The binder covers a surface of the actinomycete sulfurtransferase TusA where a cysteine- and proline-bearing loop meets two helices. The patch is largely hydrophobic, with several arginines and an aspartate supplying charge.

Target sequence: MTGPDEVTRPAAPTAPAEVLDCRGQRCPLPVIGLARRLPELPVGAVLRVLADDPAAAVDIPAWCRMRGQEFVAAHSEGPGYEVRRTH

The starting design is a 78-residue minibinder that meets this surface with its second and third helices.

Starting sequence: NKFKKLMLKLLKKLKKVVKKIDDEDANIGKEVVLYFGQSIIKDTSLSKKEQKKAIKILESQVESLKEYVDEKLKKRQQ

Predicted starting complex, target first:
């Protein structure tokens, strides 16, 4: 079911979420991976970062603020953080 | 202020560690850790408990980057 294209729908990302597995890495190493991988994805794509260092809950949102990228979510279960490439 | 002095000492160590190598990835790590540390230093509302947590986080991040840099420098000597 597709709506009318002329409506000013955002250019929402339709690319599937990709997963970057950084479990076992101590921060800030997951952010280094995030910073290298995100530009390789199309604008609008969501990258799911798996990180089990508790500092990732601080570092990943901070990196998003620093770079103007979108912090989409921290998963309520498990070590996932979702970041959207906005530019 | 003992908390602020310790935080600043850790940030100074961070800068020295990353300066040992001209490495793009190390600089990315430095930037996010600096952002964290500077944000914490500027936050005057932190409890003593929160300050201790922040110091532990920063210590872990600086040590992690030090290990990263040391390993890269070791490989350059090969």
């Amino acid at each position: 079911m597709t709506g009318p294209d002329e409506v000013t729908r955002p250019a929402a990302p339709t690319a599937p979420a990709e997963v970057l597995d950084c479990r076992g890495q101590r921060c800030p190493l997951p952010v280094i991976g995030l910073a290298r991988r995100l530009p390789e994805l199309p604008v609008g794509a969501v990258l799911r970062v798996l990180a089990d260092d508790p500092a990732a809950a601080v570092d990943i949102p901070a990196w998003c603020r620093m770079r103007g990228q979108e912090f989409v979510a921290a998963h309520s279960e498990g070590p996932g953080y979702e970041v959207r490439r906005t530019h | 202020n003992k908390f602020k002095k310790l935080m600043l000492k850790l940030l100074k160590k961070l800068k020295k560690v990353v300066k040992k190598i001209d490495d793009e990835d190390a600089n990315i790590g430095k930037e996010v850790v600096l952002y964290f540390g500077q944000s914490i230093i500027k936050d005057t509302s932190l409890s003593k408990k929160e300050q201790k947590k922040a110091i532990k986080i920063l210590e872990s991040q600086v040590e992690s980057l030090k290990e990263y840099v040391d390993e890269k420098l070791k490989k350059r000597q090969q």

All structures here are predicted, and every effect comes from comparing computed interfaces rather than from measurement.

## Positions 32 and 67

The first design changes valine 32 to glutamate and glutamate 67 to tryptophan. Val32 nestles among the target's Val31, Asp59, Trp63 and Met66, while Glu67 forms a salt bridge with target Arg26. Predicted affinity is severely compromised, and no reliable complex emerges. Burying a charge at position 32 is a plausible cause, though either change could contribute.

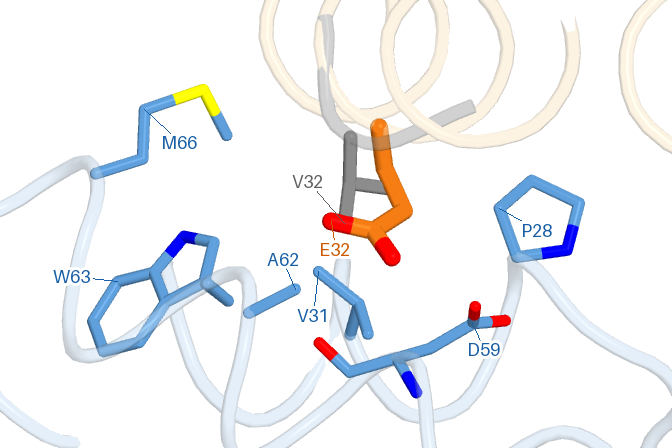
Valine 32 to glutamate near target Val31, Asp59 and Trp63, with the old side chain gray, the new one orange and target residues blue. In every panel, a dashed line is a polar contact in that particular model; the text counts only contacts that most of the models share.

## Position 61

Glutamine 61, which touches target Cys27 and hydrogen-bonds to Asp59, becomes glutamate. The change is worth a look, because it improves predicted binding, making this design the current lead. Glu61 keeps the Cys27 contact and adds target Pro28. That packing may outweigh the repulsion expected from nearby Asp59.

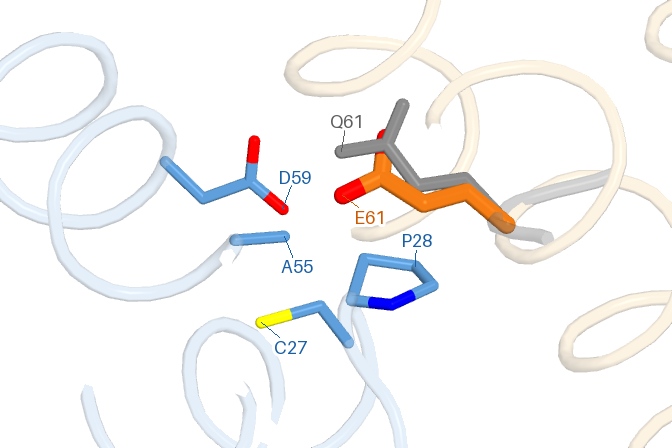
Glutamine 61 to glutamate beside target Cys27, Pro28 and Asp59.

## Position 32

Valine 32, in its mostly hydrophobic pocket, becomes aspartate. With this change, the binder likely ranks far below the current lead. It has no dependable placement, probably because a carboxylate is costly to strip of water and is repelled by target Asp59.

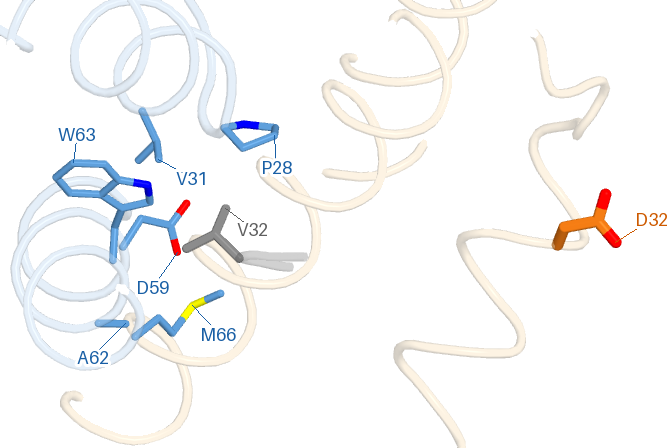
Valine 32 to aspartate, overlaid on the earlier pose near target Val31, Asp59 and Trp63.

## Position 35

The binder is changed from tyrosine 35 to isoleucine, removing a ring that rests on target Ala62 and Met66 and hydrogen-bonds to Arg65. What follows for predicted binding is a large impairment. Ile35 reaches only Met66, which the binder's Val32 no longer touches. The shorter side chain apparently cannot span this patch.

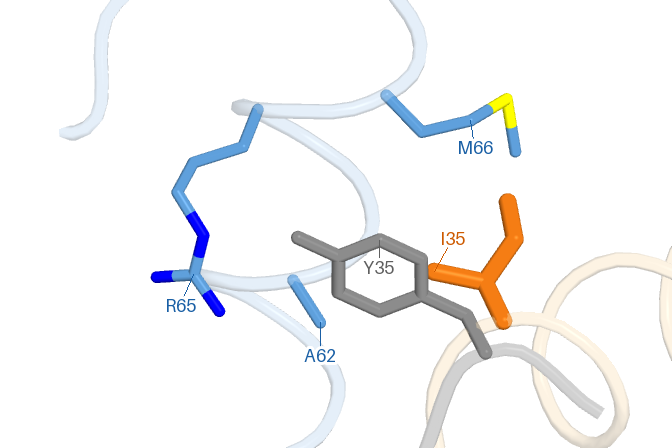
Tyrosine 35 to isoleucine beside target Ala62, Arg65 and Met66.

## Position 33

Valine 33, which leans on target Pro28, becomes alanine. Modelled affinity is badly compromised. Ala33 makes no consistent contact, and the binder's Ser64 stops packing against target Arg26. A lone methyl group seems too small to support the fit around the loop.

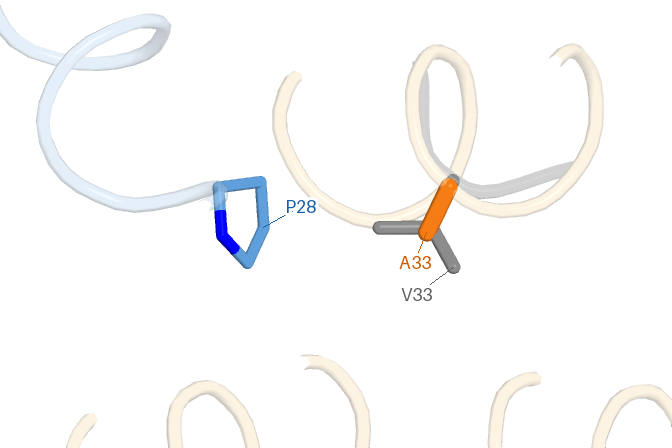
Valine 33 to alanine beside target Pro28.

## Positions 64 and 65

Serine 64 and leucine 65 both become glycine. Ser64 touches target Arg26 and hydrogen-bonds to the Cys27 backbone, while Leu65 covers target Pro28. The pair is worth a look, because it greatly impairs predicted binding. No convincing complex forms. Glycines remove both side chains and may also loosen the helix.

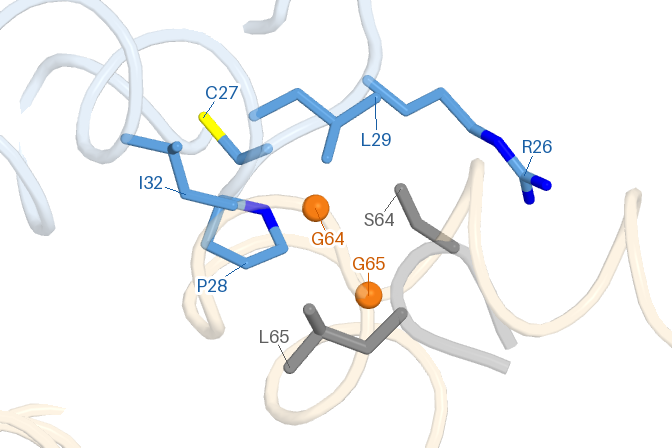
Serine 64 and leucine 65 to glycine, overlaid on the earlier pose near target Arg26, Cys27 and Pro28.

## Position 29

Glycine 29, which only grazes target Pro28 and Ile32, becomes methionine. With this change, the binder likely ranks far below the current lead. Met29 reaches target Cys27, Pro28, Val31 and Asp59, and other contacts appear elsewhere. However, the binder's Asp25, Ile28 and Val32 lose packing against target Arg36, Ile32 and Val31, respectively. The added bulk may wedge the second helix out of place.

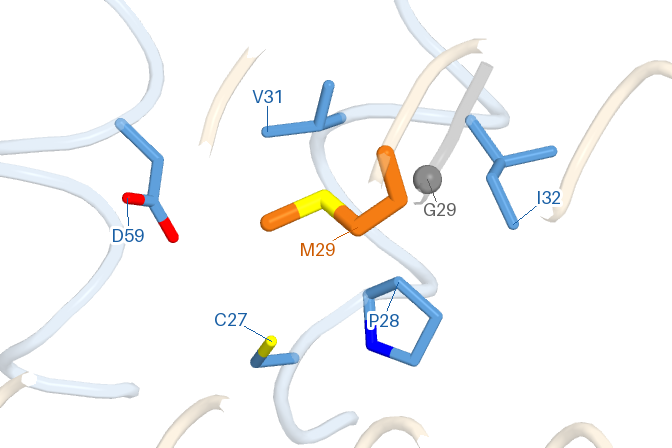
Glycine 29 to methionine among target Cys27, Pro28, Val31 and Asp59.

## Position 64

The binder is changed from serine 64 to tyrosine, at the site touching target Arg26 and the Cys27 backbone. A large predicted impairment follows. Tyr64 contacts and hydrogen-bonds to Arg26, but the Cys27 bond disappears, as does the salt bridge from the binder's Glu67. The ring is probably too large to sit so close to the loop.

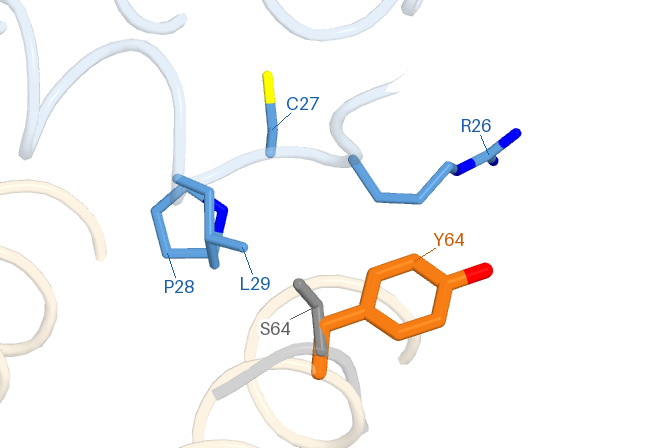
Serine 64 to tyrosine beside target Arg26 and Cys27.

## Positions 28 and 68

Isoleucine 28 becomes threonine, and tyrosine 68 becomes phenylalanine. Ile28 lies against target Ile32 and Ala35, and Tyr68 against target Leu29 and Ile32. Predicted affinity is improved, and both changes enter the current lead. Thr28 only brushes the target, while Phe68 keeps both partners. Dropping the ring's hydroxyl may suit those hydrophobic neighbours, but the contacts neither explain the gain nor single out one change.

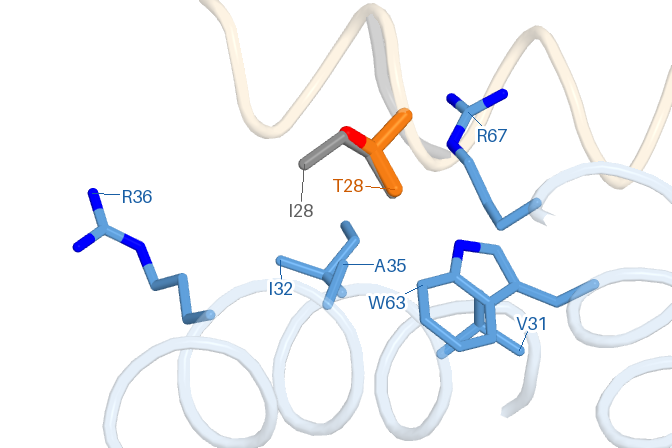
Isoleucine 28 to threonine near target Ile32 and Ala35.

## Positions 60 and 64

Serine 60 becomes tyrosine, and serine 64 becomes aspartate. Ser60 skims target Arg26 and Cys27, whereas Ser64 hydrogen-bonds to both their backbones. This pair deserves a look, because it sharply impairs modelled binding. Tyr60 finds no steady partner, and Asp64 trades the backbone bonds for a salt bridge with Arg26, close to the negative target Asp53. The binder's Tyr35 and Glu61 also lose contacts. Repulsion and lost hydrogen bonds may outweigh the bridge, though Tyr60 could share the blame.

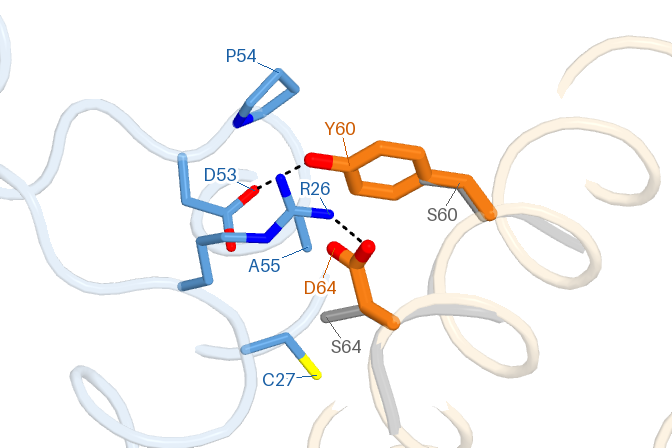
Serine 60 to tyrosine and serine 64 to aspartate near target Arg26, Cys27 and Asp53, with the old binder overlaid on the new pose.

## Positions 32 and 61

Valine 32 becomes arginine, and glutamate 61 becomes tryptophan. Val32 fills the pocket by target Val31 and Trp63, and Glu61 touches target Cys27 and Pro28. With these changes, the binder likely ranks far below the current lead. Its position on the target becomes uncertain, perhaps because one or both larger side chains crowd the interface.

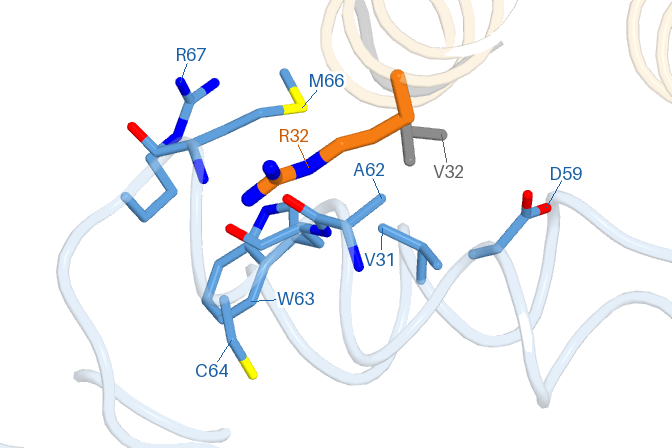
Valine 32 to arginine, overlaid on the earlier pose near target Val31, Asp59 and Trp63.

## Positions 35 and 64

The binder is changed from tyrosine 35 to tryptophan and from serine 64 to aspartate. Tyr35 contacts target Ala62, Arg65 and Met66, while Ser64 holds the target loop's backbone. What follows is a large predicted loss of binding. Trp35 touches the same residues without the hydrogen bond, and Asp64 again pairs with target Arg26 near Asp53. Aspartate's recurrence makes it a suspect, although it is never tested alone.

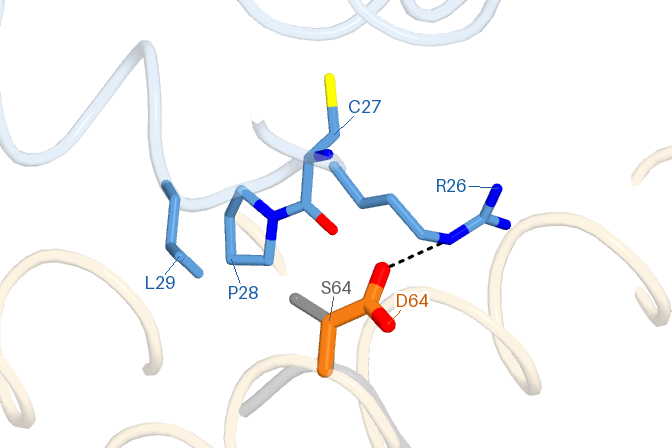
Serine 64 to aspartate beside target Arg26 and Cys27.

## Positions 33 and 61

Valine 33 becomes threonine, and glutamate 61 becomes lysine. Both old residues touch target Pro28, and Glu61 also sits by target Cys27 and Asp59. Computed affinity is improved, so the current lead takes both changes. Lys61 keeps the loop packing and forms a salt bridge with Asp59. Thr33, shaped much like valine, scarcely reaches Pro28, and the binder's Val32 and Phe36 lose target Trp63 and Val58, respectively. Turning repulsion into attraction plausibly helps, but the two changes cannot be separated.

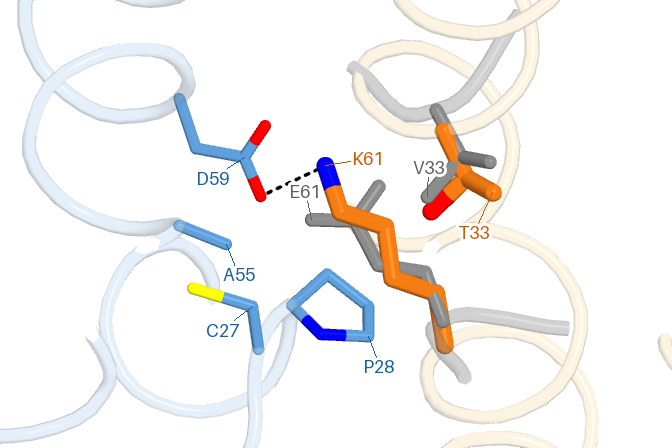
Valine 33 to threonine and glutamate 61 to lysine near target Cys27, Pro28 and Asp59.

## Position 68

Phenylalanine 68, lying across target Leu29 and Ile32, becomes asparagine. The change is worth a look, because it strongly impairs predicted binding. Asn68 touches only target Pro28. The binder's Val32 and Phe36 regain contacts, but Ser64 loses its bond to the target's Arg26 backbone. A small polar amide probably leaves the hydrophobic pair poorly covered.

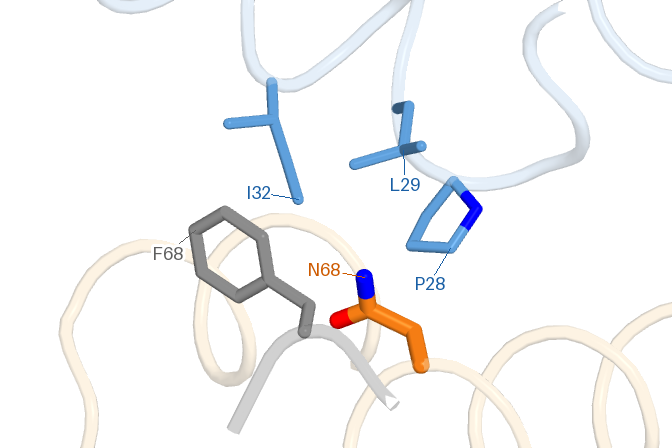
Phenylalanine 68 to asparagine near target Pro28, Leu29 and Ile32.

## Positions 25 and 65

Aspartate 25 becomes serine, and leucine 65 becomes alanine. Asp25 touches target Ile32 and forms a salt bridge with Arg36, while Leu65 covers target Pro28. With both shortened, the binder likely ranks far below the current lead. It finds no trustworthy pose, which could reflect the lost charge, the lost packing or both.

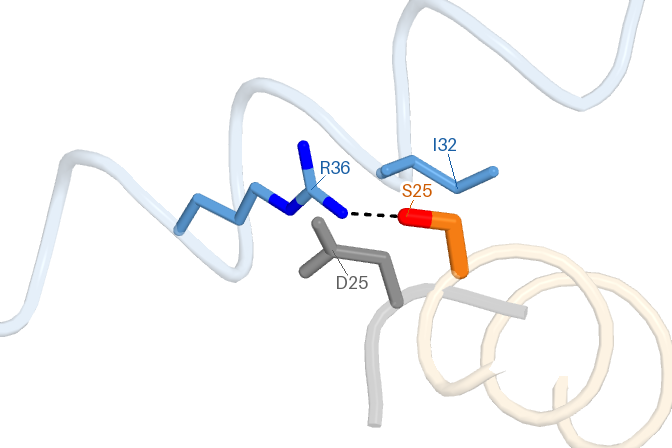
Aspartate 25 to serine near target Ile32 and Arg36.

## Position 25

The binder is changed from aspartate 25 to glutamate, lengthening the side chain that meets target Ile32 and Arg36. Essentially no net effect on binding is predicted, and the current lead keeps Asp25. Glu25 stops packing against Arg36 but preserves the salt bridge and the Ile32 contact, suggesting that charge matters more than length.

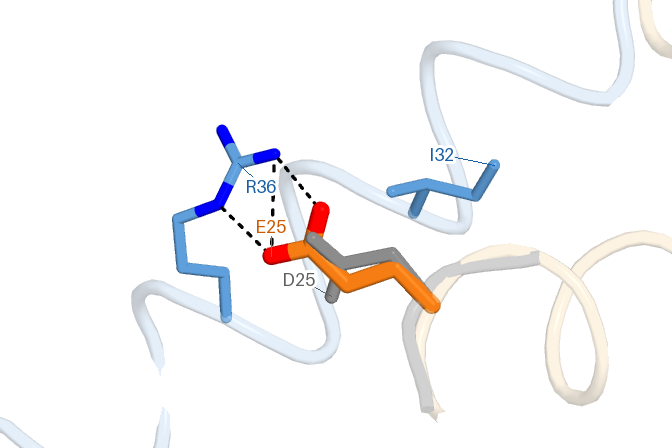
Aspartate 25 to glutamate near target Ile32 and Arg36.

## What the predictions favor

The best design carries Thr28, Thr33, Lys61 and Phe68, and is predicted to bind far better than the start.

Final sequence: NKFKKLMLKLLKKLKKVVKKIDDEDANTGKEVTLYFGQSIIKDTSLSKKEQKKAIKILESKVESLKEFVDEKLKKRQQ

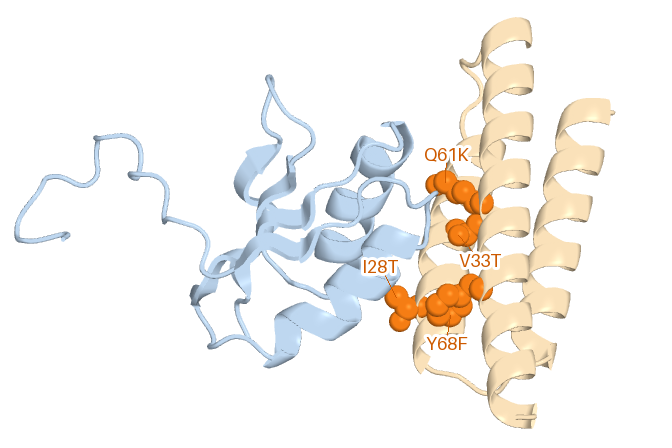
The final complex, with the target pale blue, the binder pale orange and side chains that differ from the start as orange spheres.

On the binder's second helix, the predictions favor a compact hydrophobic residue at 32 against target Val31, and tyrosine at 35 over target Ala62 and Met66. Glycine suits 29, and a branched valine or threonine suits 33. On the third helix, they favor serine at 64 for bonding to the loop backbone, leucine at 65 over target Pro28, and an aromatic ring at 68 over target Leu29 and Ile32.

Complementary charges surround this core in the final model: the binder's Asp25, Glu31 and Glu67 pair with target Arg36, Arg67 and Arg26, respectively, and its Lys61 pairs with target Asp59. The predictions argue against charge at 32, bulk at 29 or 64, and smaller side chains at 33, 35 or 68. Paired changes also suggest avoiding aspartate at 64 and a shortened side chain at 65.